# Designing a minibinder for a bacterial glutaredoxin domain-containing protein

A phenylalanine projects from a helix near the start of our target, a bacterial glutaredoxin domain-containing protein. Around it lie hydrophobic side chains, lysines and arginines. What should a 75-residue minibinder offer such a surface?

Target sequence: MKIVMRYFFKTLRLVLAPVMIARDRFGRPEPITRSPQAQAEVDRACQTLTLYQFRTCPFCVKVRHEMHRLALPIALRDTQHDDAARQALKAGGGRVKVPCLAIEREDGQTEWMYESDAIKGYLQKRFESQPAVA

Starting binder: QNHEEEDYYMYILLIISTRLIIRLKKNGNKKAAKIVAKESAKEFIDYLRRDEDDYVDDEDENDTESFFQIVVDLA

Backbone model:
Amino acid sequence: MKIVMRYFFKTLRLVLAPVMIARDRFGRPEPITRSPQAQAEVDRACQTLTLYQFRTCPFCVKVRHEMHRLALPIALRDTQHDDAARQALKAGGGRVKVPCLAIEREDGQTEWMYESDAIKGYLQKRFESQPAVA
Amino acid sequence: QNHEEEDYYMYILLIISTRLIIRLKKNGNKKAAKIVAKESAKEFIDYLRRDEDDYVDDEDENDTESFFQIVVDLA
């Protein structure tokens, strides 16, 4: 019974994959514009960030679209087809669950942030001009 | 014993939750639709993990959560 429910959700994700690909490709928001100096600082900050994800995940699409809107060149690792990425995610974060943002801190430690809403909130707070940031 | 009744309840919950999400979304209640989707996914994940067996892995959680989010997105 439970195994039928597991495969039901797996099957539906695969069947809906073409729809998710279309939403990923055609649903990208217009990116913000920064001064060249500000964008260079953002690009440098993004070198310490890696997003573990796969293309057809609806939560990953939302995070990638927010990264596009914020003009954040964060490295992507594909956990669906790259076994090394899945192993790194499990070893570092403890769970093979996406999206997950790996944040390299100055002390050499890596924070593994799960949950798309948390990731979007972190990126917005750090990189978007907000009343509290500006 | 109660296992069969819980399985039946979960199938009914799937249908009701999906229809409710769609209705809320079409009525403009986007926030409520997301809340229902999150709570429904949580109930299904708890159901799948109830016996503490390792039958449900992290990818199964993603698949379950993704389904309800796709319903929200497409409605």
């Amino acid at each position: 019974m439970k195994i039928v429910m597991r495969y039901f959700f797996k099957t539906l994700r695969l069947v809906l994959a073409p729809v998710m690909i279309a939403r990923d490709r055609f649903g990208r928001p217009e990116p913000i514009t920064r001064s060249p100096q500000a964008q260079a600082e953002v690009d440098r900050a993004c070198q310490t960030l890696t997003l573990y994800q796969f293309r057809t995940c609806p939560f990953c699409v939302k995070v990638r679209h927010e990264m596009h809107r914020l003009a954040l060149p964060i490295a992507l690792r594909d956990t669906q087809h790259d076994d090394a990425a899945r192993q790194a995610l499990k070893a570092g974060g403890g769970r093979v669950k996406v999206p997950c943002l790996a944040i390299e801190r100055e002390d050499g430690q890596t924070e593994w942030m799960y949950e798309s809403d948390a990731i979007k909130g972190y990126l917005q707070k750090r990189f978007e001009s907000q009343p509290a940031v500006a | 014993q109660n296992h069969e009744e819980e399985d039946y309840y979960m199938y009914i919950l799937l249908i009701i939750s999906t229809r409710l999400i769609i209705r809320l979304k079409k009525n403009g209640n986007k926030k409520a639709a997301k809340i229902v989707a999150k709570e429904s996914a949580k109930e299904f994940i708890d159901y799948l993990r109830r016996d503490e067996d390792d039958y449900v892995d992290d990818e199964d959680e993603n698949d379950t959560e993704s389904f309800f989010q796709i319903v929200v997105d497409l409605a």

That phenylalanine is the target's Phe9, and all three binder helices reach it. Every structure here is computed, and every outcome reflects a model's assessment of the interface, with nothing measured. Each mutant is built on and compared with the template, meaning the best design so far. Mutations always refer to the binder.

## D63L/D73E

What happens when helix 3 receives D63L and D73E?

Prediction: The mutant is expected to be a weaker binder, and its placement is uncertain. In the template, Asp63 forms salt bridges with target Lys10 and Arg13, and Asp73 with target Lys62. Leucine cannot pair with a charge, while glutamate keeps the charge but lengthens the reach. Either could be responsible.

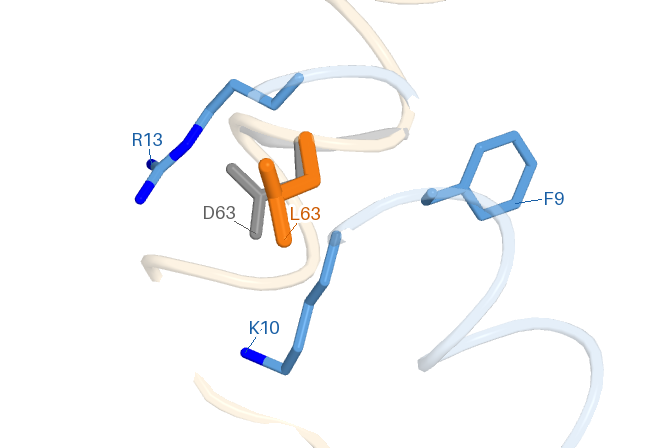
D63L near target Phe9, Lys10 and Arg13, with the old side chain gray, the new one orange and target residues blue. These views use one predicted model apiece and draw its polar contacts as dashes; the text counts only contacts that most of the models share.

## T64Y/D73N

How does helix 3 take T64Y with D73N?

Prediction: The modelled interface deteriorates, leaving no reliable pose. Binder Thr64 rests against target Phe9, where tyrosine may be too bulky. Asparagine also removes the charge that pairs with target Lys62, so the two effects cannot be separated.

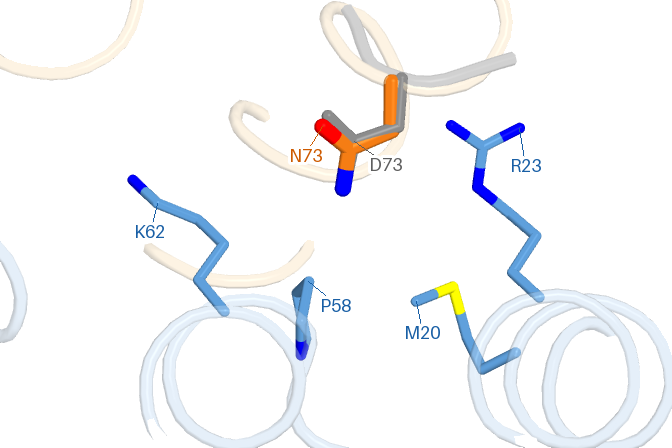
D73N with target Met20, Arg23, Pro58 and Lys62.

## Y11I/L74Y

Suppose helix 1 gives up a ring and helix 3 gains one, through Y11I/L74Y?

Prediction: This pair is predicted to bind worse, without a trustworthy placement. The template's Tyr11 covers target Met1 and Met5, and its Leu74 meets target Val19 and Arg23. Either change of shape might spoil the fit.

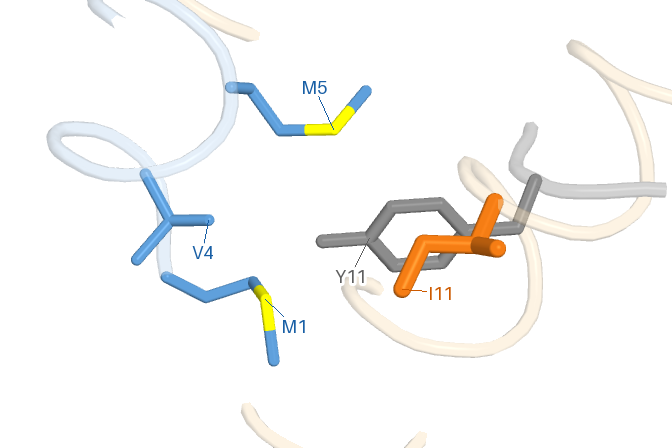
Y11I with target Met1, Val4 and Met5.

## L14F

What does L14F do in helix 1?

Prediction: Modelled binding is about the same. Phenylalanine lies against target Phe8 and Phe9 just as leucine does, although binder Tyr11 loses touch with target Met5. This aromatic patch seems to accept either hydrophobic side chain. The template keeps leucine.

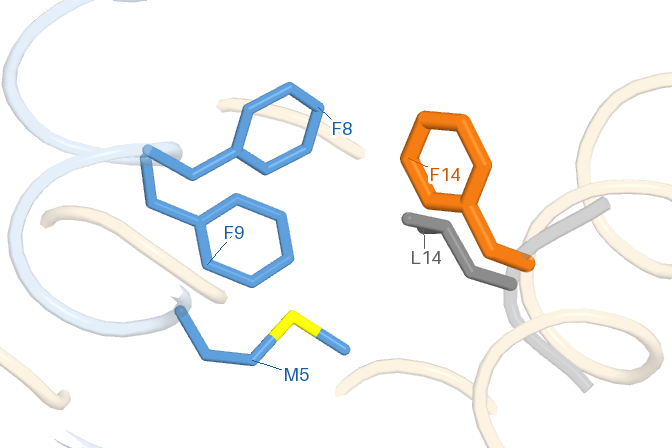
L14F with target Met5, Phe8 and Phe9.

## F67G

What follows from F67G in helix 3?

Prediction: The modelled interaction gets weaker, and the pose becomes doubtful. Binder Phe67 sits against target Phe9 and Leu12. Glycine has no side chain to fill that space and also makes helices less stable, both plausible causes.

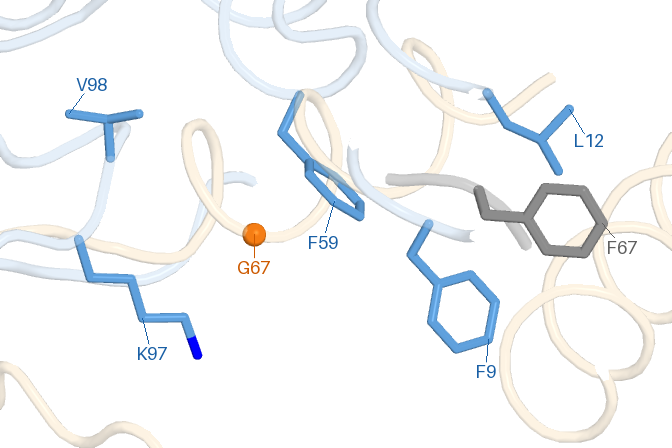
F67G, overlaid on the template's pose, with target Phe9, Leu12, Phe59, Lys97 and Val98.

## D60I

How does the binder respond to D60I, early in helix 3?

Prediction: The modelled interface is essentially as good as before. Isoleucine still leans on target Arg6 but gives up aspartate's salt bridges to Arg6 and Lys10. Binder Asp63 also loses target Lys10, and binder Asn62 its hydrogen bond to target Val98. These links appear dispensable here, but the template stays.

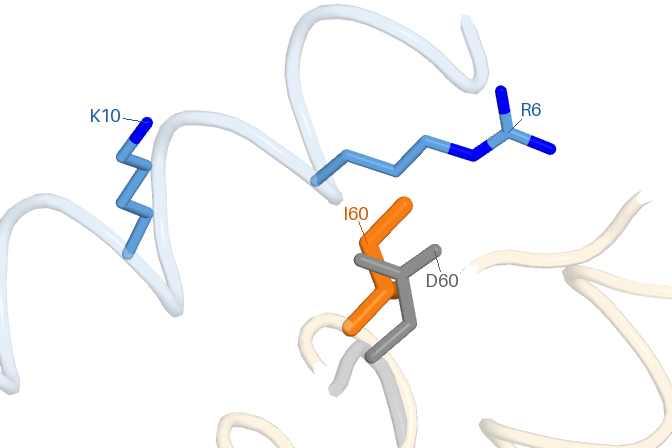
D60I with target Arg6 and Lys10.

## F67H/D73E

What should we expect of F67H with D73E?

Prediction: The mutant is predicted to bind more weakly and cannot be placed with confidence. Histidine keeps a ring at binder position 67, but a smaller, polar one that probably suits target Phe9 and Leu12 less well. Glutamate may also disturb the pairing with target Lys62, so neither mutation can be singled out.

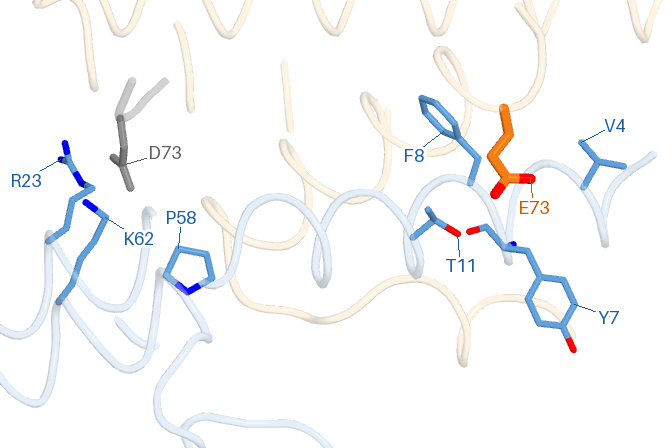
D73E, overlaid on the template's pose, with target Val4, Tyr7, Phe8, Thr11, Arg23, Pro58 and Lys62.

## Y55M/N62E

What comes of Y55M, in the loop before helix 3, together with N62E in that helix?

Prediction: Expected binding hardly changes, and the template stands. Met55 retains tyrosine's hydrogen bond to target Arg6, which makes sense because the bond uses the binder's backbone. Glu62 trades asparagine's contact with target Lys97 and hydrogen bond to the Val98 backbone for packing against target Phe54.

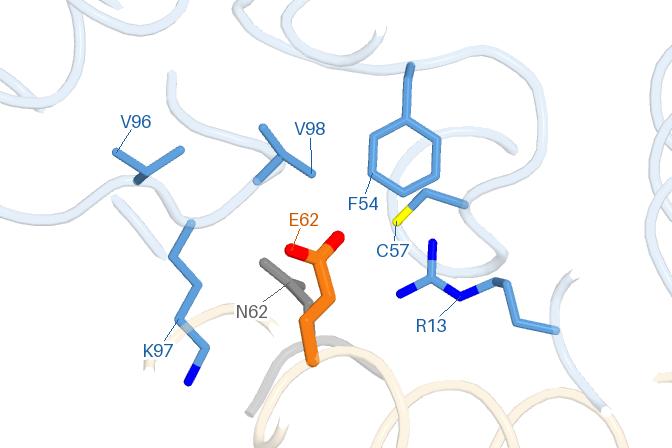
N62E with target Arg13, Phe54, Cys57, Val96, Lys97 and Val98.

## L14K

And if helix 1 carries L14K?

Prediction: A weaker binder is expected, with no dependable pose. Lysine brings a charge to where leucine meets target Phe8 and Phe9. Since phenylalanine is tolerated here, the likely requirement is a hydrophobic side chain.

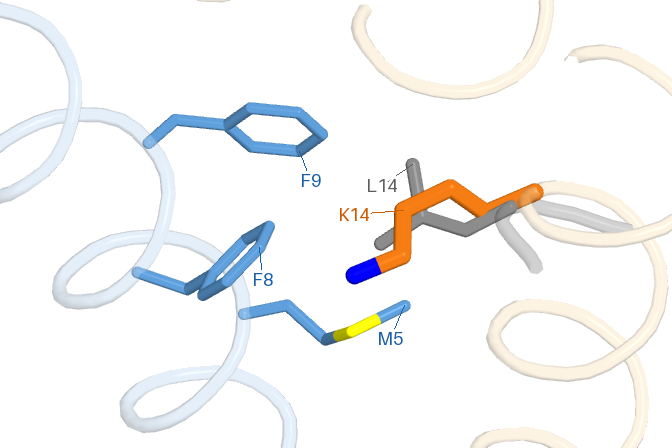
L14K with target Met5, Phe8 and Phe9.

## E59R

What does reversing a charge with E59R do at the start of helix 3?

Prediction: The modelled interaction holds roughly steady. Binder Glu59 only grazes target Lys10, Arg86 and Val96. Arginine packs against Val96 but approaches the like charge of Arg86, and these effects may cancel. The mutation is not kept.

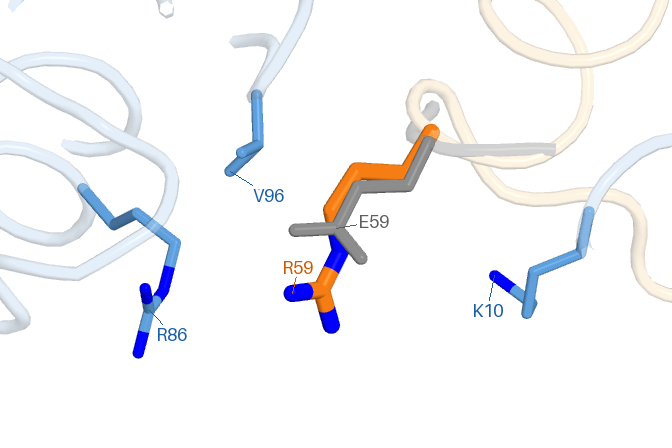
E59R with target Lys10, Arg86 and Val96.

## E61T

Two residues along, what is the effect of E61T?

Prediction: The mutant is predicted to bind worse, and its position is unclear. Binder Glu61 makes salt bridges to Arg95 and Lys97 in a target loop. Short, neutral threonine can replace neither, which suggests that this acid helps anchor the binder.

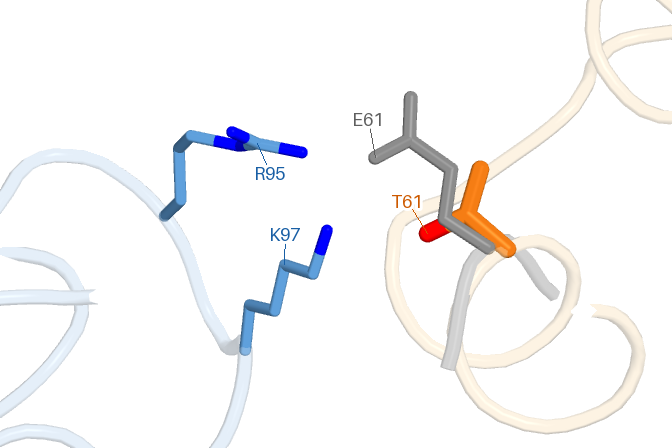
E61T with target Arg95 and Lys97.

## D58N/F68K

How do D58N in the loop and F68K in helix 3 fare together?

Prediction: The modelled interface deteriorates, and no convincing pose emerges. Binder Asp58 pairs with target Arg95 and hydrogen-bonds to the Val96 backbone; asparagine lacks the charge for that pairing. Lysine, meanwhile, replaces a ring that touches target Phe9. Either loss could matter.

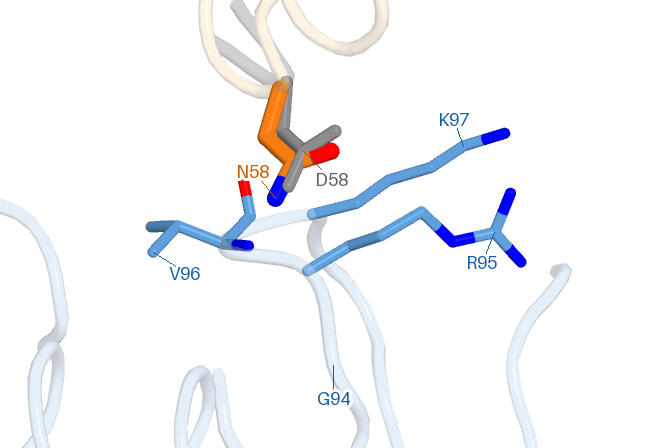
D58N with target Gly94, Arg95, Val96 and Lys97.

## T64V

What happens when T64V swaps a hydroxyl for a methyl in helix 3?

Prediction: The mutant is predicted to bind more tightly and becomes the template. Valine meets target Phe9 as threonine does, and a nonpolar group of similar size probably suits the ring better. Binder Asn62 and Ser66 gain hydrogen bonds to target Arg13, and binder Asp58 reaches target Lys97. Packing is lost between binder Tyr11 and target Met1, and between binder Asp63 and target Arg13.

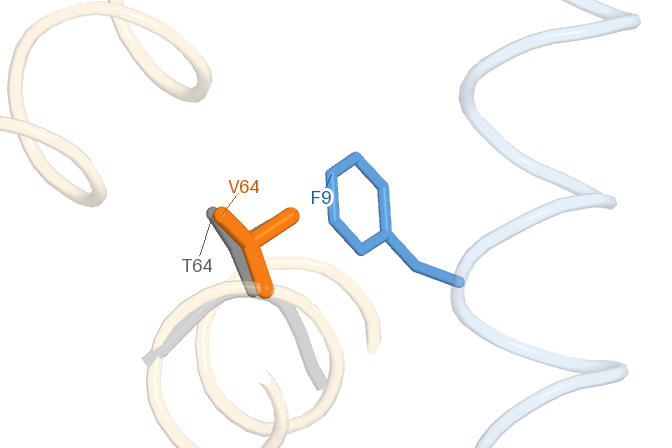
T64V with target Phe9.

## I15P/Y55F

What do you expect from I15P in helix 1 with Y55F in the loop?

Prediction: The modelled interaction gets much stronger, and both mutations are carried forward. Binder position 15 makes no lasting target contact before or after, and Phe55 keeps the backbone hydrogen bond to target Arg6. Elsewhere, binder Tyr9 and Met10 now pack against target Met5, and binder Glu6 hydrogen-bonds to its backbone, while binder Phe68 leaves target Phe9. Proline may reshape helix 1, but neither mutation is tested alone.

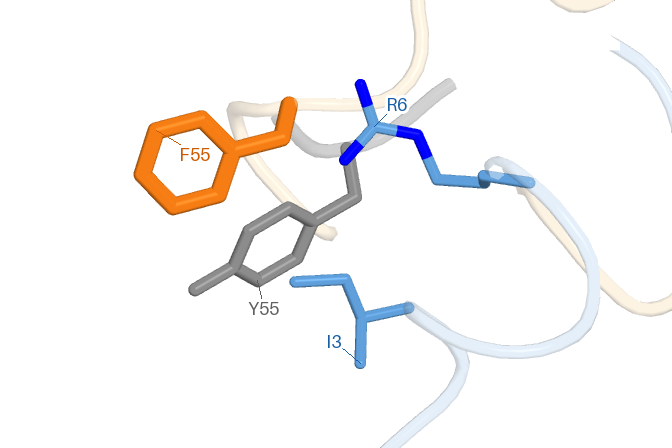
Y55F with target Ile3 and Arg6.

## E65K

What does the charge reversal E65K do in helix 3?

Prediction: This mutant is expected to be a far weaker binder. Lysine still touches target Phe59, but it puts a positive charge beside target Lys97, where glutamate makes a salt bridge. Binder Tyr47, Asp60 and Asn62 also lose contacts with target Lys2, Arg6 and Arg13, respectively. Repulsion probably unsettles the wider interface.

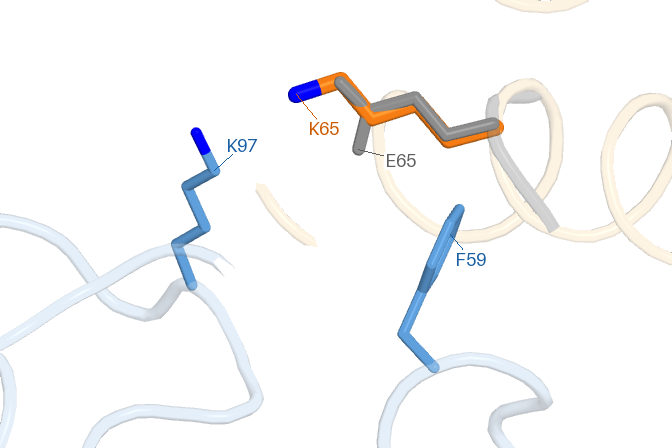
E65K with target Phe59 and Lys97.

## F55A/S66P

How does F55A in the loop combine with S66P in helix 3?

Prediction: The modelled interface improves, making this the new template. Ala55 no longer holds target Arg6, and Pro66 stays against target Pro58 without serine's hydrogen bond to Arg13. Binder Leu48 gains a backbone hydrogen bond to target Arg6, while binder Asp57 packs on Arg6 and pairs with target Lys10. Binder Asp58 releases target Arg95 and Val96. The loop seems to settle differently, though we cannot credit either mutation alone.

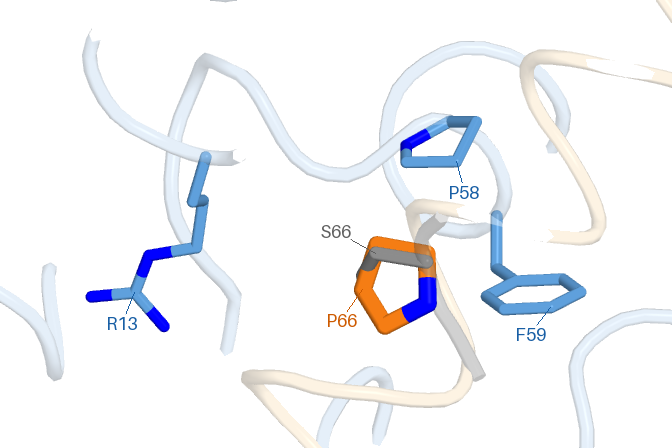
S66P with target Arg13, Pro58 and Phe59.

## E52Q/L74M

What about E52Q in the loop with L74M at the end of helix 3?

Prediction: Predicted binding is much the same, so neither mutation is kept. Binder position 52 has no consistent target contact either way. Methionine preserves leucine's contact with target Val19 but not Arg23. Other shifts may balance out: binder Glu59 gains a salt bridge to target Arg13 as binder Asn62 loses its hydrogen bond there.

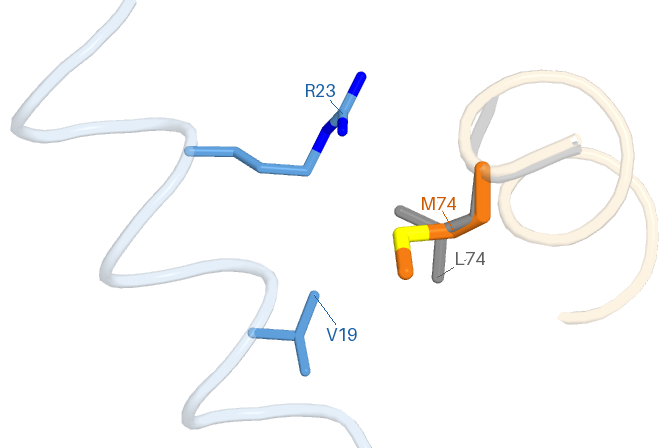
L74M with target Val19 and Arg23.

## V56I/N62A

What results from V56I in the loop and N62A in helix 3?

Prediction: The pair is predicted to bind far more weakly, with no reliable pose. Binder Val56 only brushes target Arg6. Binder Asn62, however, now packs on target Phe54 and hydrogen-bonds to target Arg13 and the Val96 and Val98 backbone. Losing its amide is the likelier cause, but isoleucine may contribute, and an earlier template tolerates glutamate here alongside Y55M.

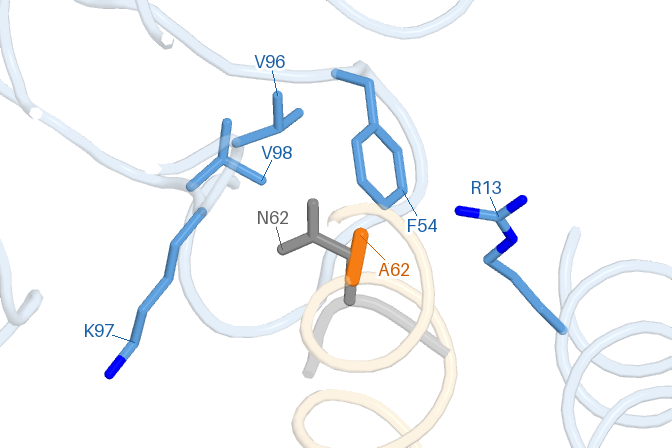
N62A with target Arg13, Phe54, Val96, Lys97 and Val98.

## What does this target want?

The best design carries I15P/Y55A/T64V/S66P. It is predicted to bind far better than the starting binder, with a confidently modelled interface.

Final binder: QNHEEEDYYMYILLPISTRLIIRLKKNGNKKAAKIVAKESAKEFIDYLRRDEDDAVDDEDENDVEPFFQIVVDLA

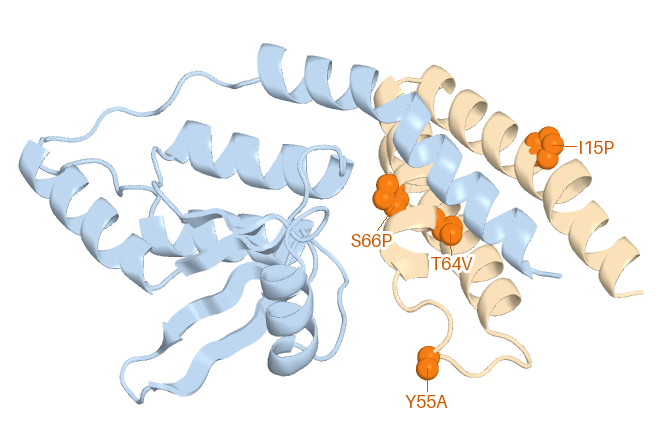
The final complex, with the target pale blue, the binder pale orange and side chains that differ from the start as orange spheres.

The predictions favor hydrophobic cover for target Phe8, Phe9 and Leu12: leucine or phenylalanine at binder position 14, valine at 64 and phenylalanine at 67. Binder Tyr9, Met10 and Phe44 extend that cover over target Met5, while binder Ile70 meets target Leu16, Met20 and Pro58.

They also favor glutamates at binder positions 61 and 65, facing target Arg95 and Lys97. Keeping binder Asn62, Asp63 and Asp73 looks prudent, although the evidence comes only from double mutants. The acids at binder positions 59 and 60 appear more negotiable. Prolines at 15 and 66 belong to favored combinations, but their individual worth is unknown.

The predictions argue against placing a charge on the aromatic patch, stripping the side chain from binder position 67, neutralizing binder Glu61 and, most strongly, setting a positive charge against target Lys97.